The target was DMP12, a DNA mimic protein from Pseudomonadota. Its binding site combined a helical face with a neighboring loop, and the starting binder was a helical protein of 92 residues.

Target sequence: MNEHNLLIFCLKDNVSISEYTEMIDWAYKNIQSETVVEITENQIIEYQNRGLWRLVSEITDNWLFGPSEGDWLIDKESILAVKEKLQNSDFSTEPLVKNIIHVLEYAIKNEKTVIFHF

Starting binder: SMFELMREFTRRMKEAFKKAGLPEEAYEIVEEIREYVEEVRDELAEELVELMEDWIDEFEEAIGAPEEVLKELYLNRQDELYALLEEIRERQ

Predicted starting complex, target first:
Amino acid sequence: MNEHNLLIFCLKDNVSISEYTEMIDWAYKNIQSETVVEITENQIIEYQNRGLWRLVSEITDNWLFGPSEGDWLIDKESILAVKEKLQNSDFSTEPLVKNIIHVLEYAIKNEKTVIFHF
Amino acid sequence: SMFELMREFTRRMKEAFKKAGLPEEAYEIVEEIREYVEEVRDELAEELVELMEDWIDEFEEAIGAPEEVLKELYLNRQDELYALLEEIRERQ
């Protein structure tokens, strides 16, 4: 049994943290934030099988991204491209993916890095 | 859980793929991954262990291959492994 879910997130605009471990800690302490998406083991497996994570890899050219290890999106261009890819996909109406798209939109507006902590 | 053990296996395979252009390092990592599989064998479904061992063997043969070959191998085997995990969990 996992003790906690995994995360897709960015920092809130008023949060100034630069160290990766501290960012993860912040996200777990702020699960209620609109910029933090929890994802379960079952969801990670389901979406791996349906090709969701590959859509991100196609933008980042990081083909090693997946359930075993995450990634991050730093530049607005990559974040926008991922957002558009997800919006145009078969996943776009699913609640989890809508929440991910919201995090991407927030990050574009506020110039934040998006972290996939898998 | 089997998910956590498979994540660790896949993470180790990812490190192996990063070193595939440096054969001595890649072969060392292969040995470490085989040891890991033996350590956790009893905690995994036999079908998962067989797929893991097939993946290790196939990677070892691919050391030194072009990146596109390695990319296809990684993506296909990762997809197969997690698909099998989901299938096993649905049966339970």

The binder used its first and fourth helices. On the helical face, binder F3 lay against target E41, I44 and I45, while binder Y82 reached from target Q48 to P67 in the loop. Binder F17, K71 and Y74 gathered around target W63, also in the loop, and binder K14 paired with target E69.

All structures and binding effects here were computed, not measured, and may be mistaken. Each step made several replacements in the parent sequence, meaning the best design so far. Residues belong to the binder unless marked as the target's.

## Step 1: E4S, T10L, K18F

Together, E4S, T10L and K18F left predicted binding about the same, and the parent sequence was kept. Serine removed a negative charge near target E41 but found no steady contact. L10 and F18 only grazed target S68 and L64, respectively, where the old side chains had rested more fully. Any relief from repulsion may have been offset by looser packing.

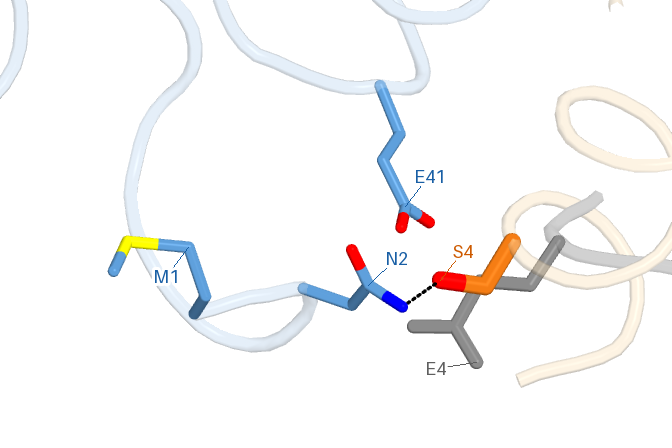
E4S near target E41, with the old side chain in gray, the new one in orange and target residues in blue. In every panel, a dashed line is a polar contact in that particular model; the text goes by what most predictions agree on, which may be fewer bonds.

## Step 2: F3K, E4Q, T10L

The variant with F3K, E4Q and T10L ranked far worse and was dropped. It could not be placed reliably on the target, so its contacts were unknown. F3 had covered target I44 and I45, and putting charged lysine against these hydrocarbon side chains was a plausible cause.

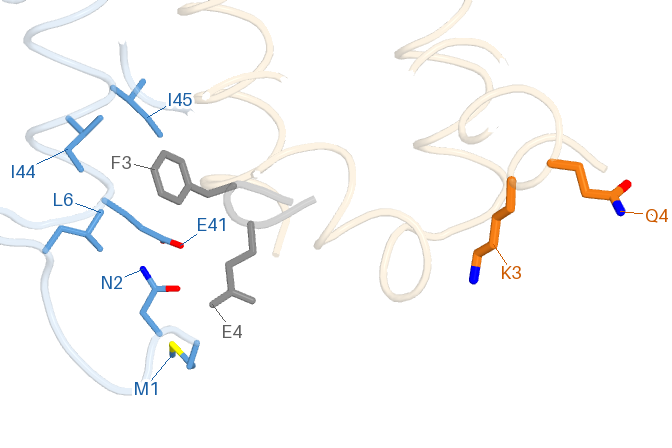
F3K and E4Q, overlaid on the parent's position, near target E41, I44 and I45.

## Step 3: R7F, E67L, K71W

Predicted binding was far weaker with R7F, E67L and K71W, and the parent stayed. No trustworthy complex emerged. R7 had hydrogen-bonded to the backbone of target P67 and F118, and E67 to target W63; the new nonpolar side chains could do neither. Tryptophan also added bulk where K71 had met target W63.

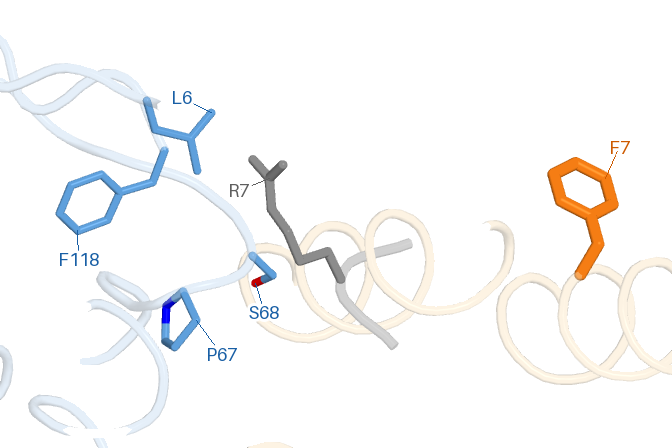
R7F, overlaid on the parent's position, near target P67, S68 and F118.

## Step 4: F3M, E4H, E67T

F3M, E4H and E67T were expected to hurt greatly and were not kept. The binder's placement was again uncertain. Exchanging the rigid ring beside target I44 and I45 for flexible methionine may have mattered, as may shortening the side chain that had hydrogen-bonded to target W63.

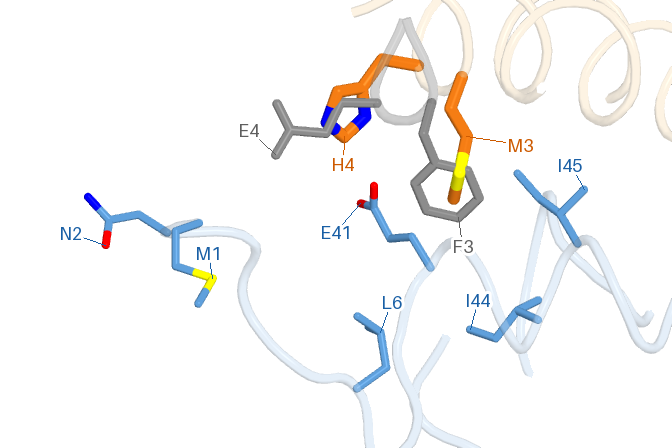
F3M and E4H beside target E41, I44 and I45.

## Step 5: F17Y, Y82W

With F17Y and Y82W, the design ranked better and became the parent sequence. Y17 lay against target W63 just as phenylalanine had. W82 kept the contacts with target Q48 and P67, reached target I45, and added a hydrogen bond from its backbone to target N49. The larger ring probably filled the space between the target's helix and loop more fully, though neither replacement was tested alone. K14 also gained contact with target W72.

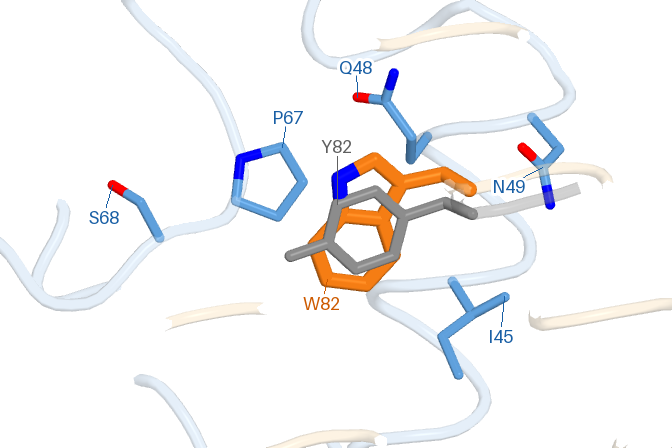
Y82W among target I45, Q48, N49 and P67.

## Step 6: F3H, L75D, W82Q

Combining F3H, L75D and W82Q made predicted binding far weaker, so the parent stood. The complex could not be modelled with confidence. All three replacements put polar groups where hydrophobic ones had touched the target. Aspartate might have paired with target R54, the neighbor of L75, but any such benefit apparently could not make up for the lost packing.

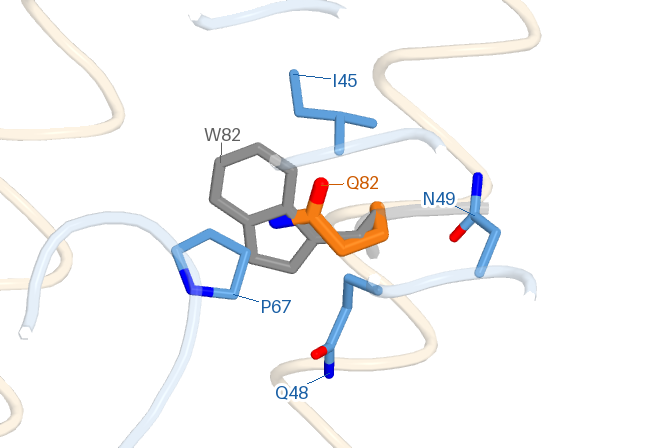
W82Q beside target I45, Q48, N49 and P67.

## Step 7: T10L, K71Y

T10L with K71Y ranked worse and was set aside. L10 still met target S68, and Y71 still met target W63, so an extra aromatic ring brought no new partner. Elsewhere, R11 lost contact with target E69 and K14 with target W72. The contacts at the replaced positions did not explain the decline.

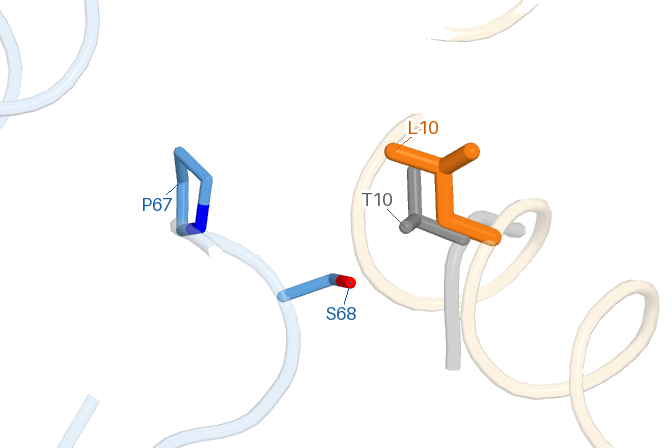
T10L next to target P67 and S68.

## Step 8: R7N, R89S

Predicted binding weakened with R7N and R89S, and neither was retained. N7 hydrogen-bonded to the backbone of target S68 instead of target F118, and no longer reached target E69. S89 gave up a salt bridge to target E41, a hydrogen bond to target N42 and contact with target I45. The new side chains were probably too short to stand in for the arginines.

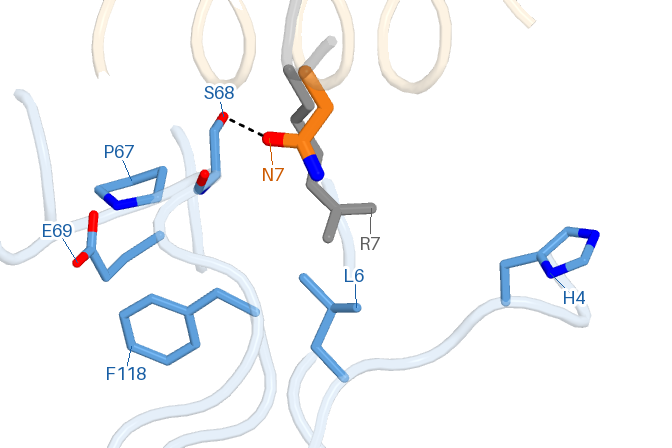
R7N near target S68, E69 and F118.

## Step 9: R7K, L75M, R89L

Predicted binding was stronger with R7K, L75M and R89L, and all three entered the parent sequence. K7 traded the hydrogen bond to the backbone of target F118 for a salt bridge with target E69. M75 stayed against target R54 and also reached target W63, as suited a longer, flexible side chain. L89 only brushed target I45, so the arginine's polar contacts were dispensable in this combination. The gain plausibly came from positions 7 and 75, although neither was isolated.

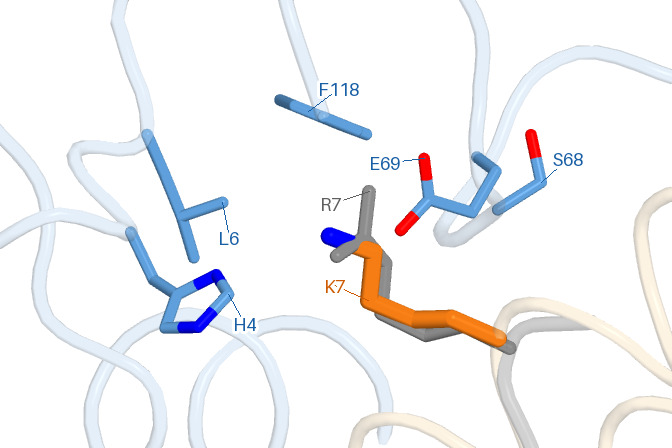
R7K near target S68, E69 and F118.

## Step 10: F3M, E4K, M75W

The replacements F3M, E4K and M75W ranked far worse and were discarded. M3 kept most of the ring's neighbors but lost target L6. The other changes looked attractive: K4 removed repulsion from target E41 and E69, while W75 added contact with target E58 and a hydrogen bond to the backbone of target W63. Losing F3 may have outweighed these gains, or tryptophan may have fitted poorly despite its contacts.

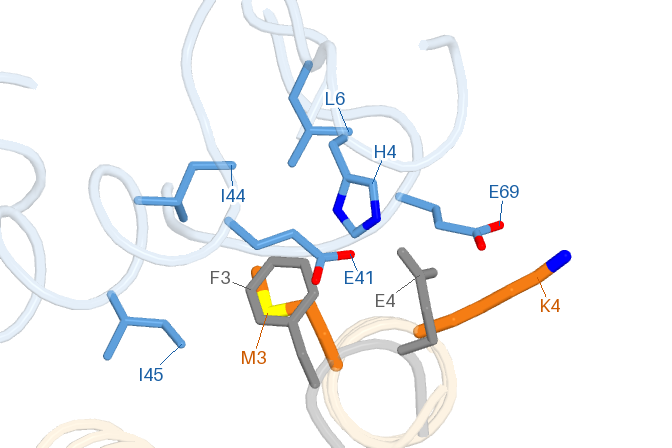
F3M and E4K near target L6, E41, I44, I45 and E69.

## Step 11: F3V, E4R, L70I

With F3V, E4R and L70I, binding was expected to be much weaker, and the parent remained. The small V3 touched target E41 and I45 but fell short of target L6 and I44, probably leaving that hydrophobic patch underfilled. R4 formed no salt bridge with target E41 despite its opposite charge, and I70 lost a faint contact with target W63.

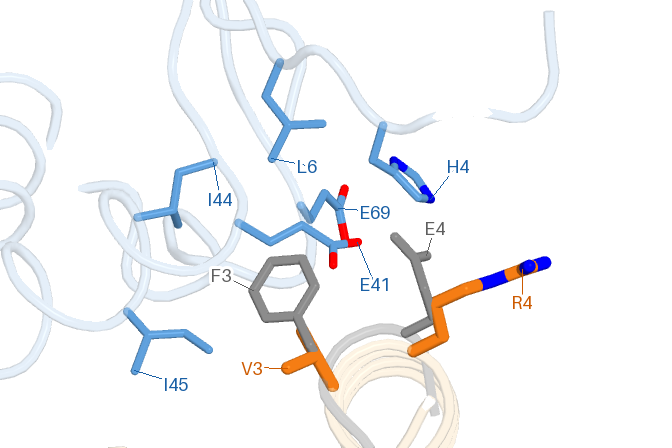
F3V and E4R near target H4, L6, E41, I44 and I45.

## Step 12: K18R, Q78E

K18R and Q78E made little difference to the ranking and were not carried forward. R18 stayed on target L64 and added a salt bridge to target E69, while E78 turned glancing contacts into a salt bridge with target R54. However, K7 and R11 no longer rested against target E69. Surface charge pairs compete with water, which may explain why adding them achieved so little.

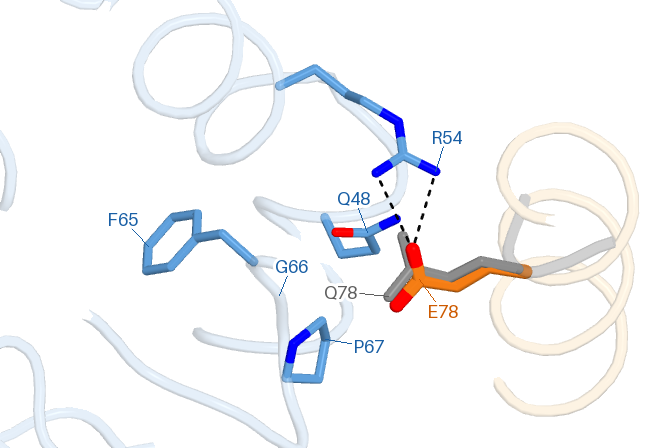
Q78E near target Q48, R54 and P67.

## Step 13: T10V, E86Q

The pair T10V and E86Q was expected to hurt, leaving the parent unchanged. V10 still touched target S68, and Q86 preserved both the contact with target I45 and the hydrogen bond to target N49. W82 lost its contact with target I45, perhaps through a subtle shift, but otherwise the contacts offered little explanation.

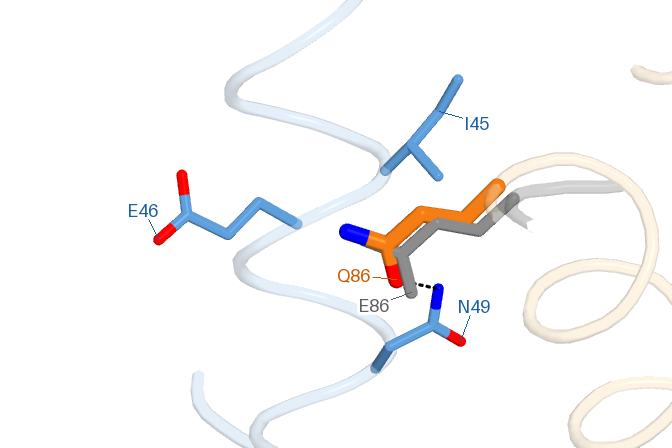
E86Q beside target I45, E46 and N49.

## Step 14: E4Q, K7Y, D79G

E4Q, K7Y and D79G gave weaker predicted binding and were dropped. Q4 removed a repulsive charge, and Y7 spread over target P67, S68 and F118, but the salt bridge to target E69 was gone. G79 lost both the hydrogen bond to target Q48 and the salt bridge to target R54. These losses, along with glycine's tendency to destabilize helices, may have outweighed the new packing.

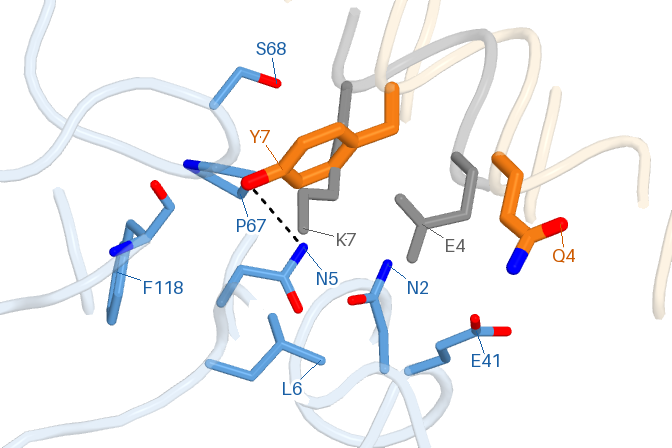
K7Y and E4Q near target E41, P67, S68 and F118.

## Step 15: K18R, Y74I

The design carrying K18R and Y74I ranked worse, so the parent was kept. R18 lay on target L64 as lysine had. Y74 had spanned target W63 and L64, whereas I74 reached only the tryptophan. Since K18R had been tolerated in step 12, losing the broad tyrosine ring was the likelier cause.

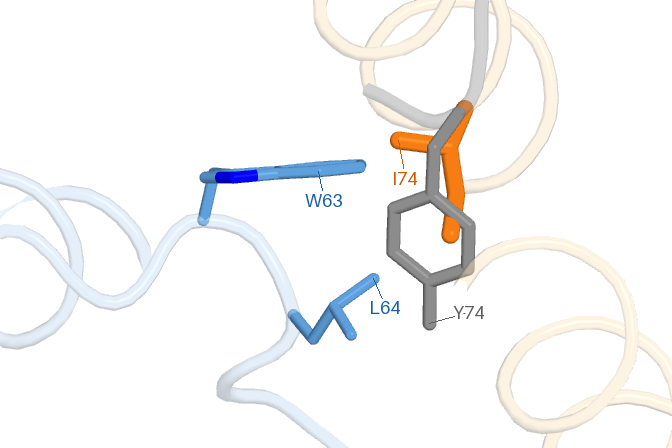
Y74I beside target W63 and L64.

## Step 16: Q78E, E86F

Q78E and E86F were predicted to weaken binding sharply and were rejected. E78 again paired with target R54. F86 lay against target I45 and E46 but could not hydrogen-bond to target N49. With Q78E also tolerated in step 12, suspicion fell on placing a bulky nonpolar ring at this partly polar spot.

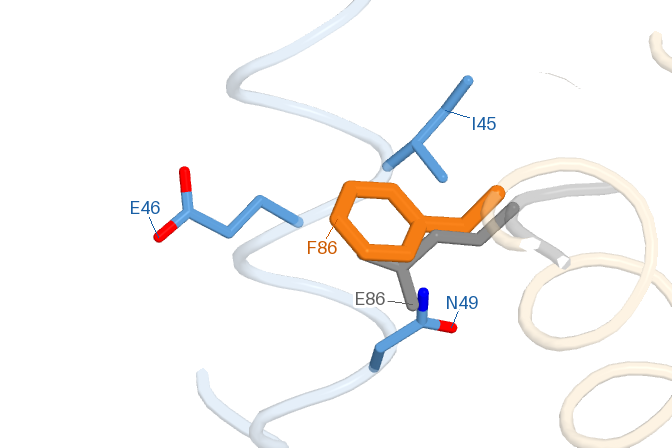
E86F beside target I45, E46 and N49.

## Step 17: R11H, D79F

Introducing R11H and D79F produced a far worse ranking, and the parent stayed. H11 lost the arginine's contact with target E69. F79 rested on target N49 but gave up the aspartate's bonds to target Q48 and R54. Together with step 14, this suggested that position 79 needed its polar partners.

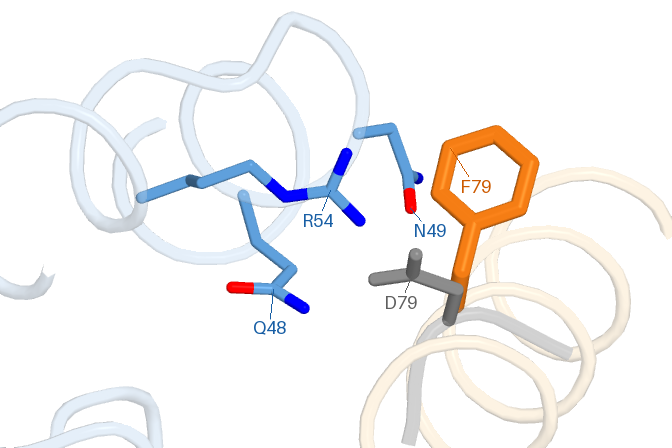
D79F near target Q48, N49 and R54.

## Step 18: F3Y, Y74H, A83R

F3Y, Y74H and A83R were expected to hurt severely and were not adopted. Y3 gained a hydrogen bond to the backbone of target P67 but left target I44. H74 kept tyrosine's partners with a smaller, more polar ring, and R83 added contacts with target N49. Meanwhile K7, T10 and R11 lost packing against the target's loop. The added hydroxyl may have shifted the first helix, but the three effects could not be separated.

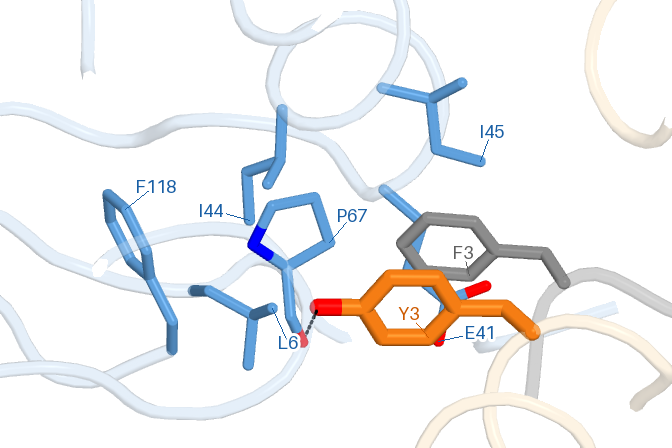
F3Y among target L6, I44, I45 and P67.

## The resulting design

The best design came from step 9. It carried R7K, F17Y, L75M, Y82W and R89L, and ranked far better than the start, with a confidently predicted interface.

Final sequence: SMFELMKEFTRRMKEAYKKAGLPEEAYEIVEEIREYVEEVRDELAEELVELMEDWIDEFEEAIGAPEEVLKELYMNRQDELWALLEEILERQ

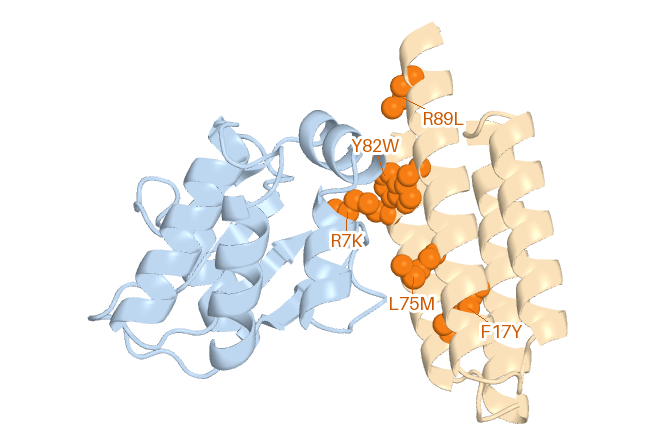
The final complex, with the target in pale blue, the binder in pale orange and side chains that differ from the start as orange spheres.

## What the target wanted

The predictions favored aromatic side chains on the target's hydrophobic patches: phenylalanine at position 3 against target L6, I44 and I45, tryptophan at 82 between target I45 and P67, and tyrosine at 74 across target W63 and L64. Y17 and M75 added cover around target W63. Every variant that replaced F3 ranked far worse, although each carried other replacements too.

Around these patches, the predictions favored well-placed polar groups: lysine at 7 for target E69, aspartate at 79 for target Q48 and R54, and glutamate at 86 for target N49. K14 hydrogen-bonded to the target's loop but was never varied.

They disfavored shrinking the aromatic anchors or making them more polar, and putting nonpolar rings at 79 or 86. Neither removing the repulsive charge at position 4 nor simply adding salt bridges was enough to improve predicted binding in the combinations tried.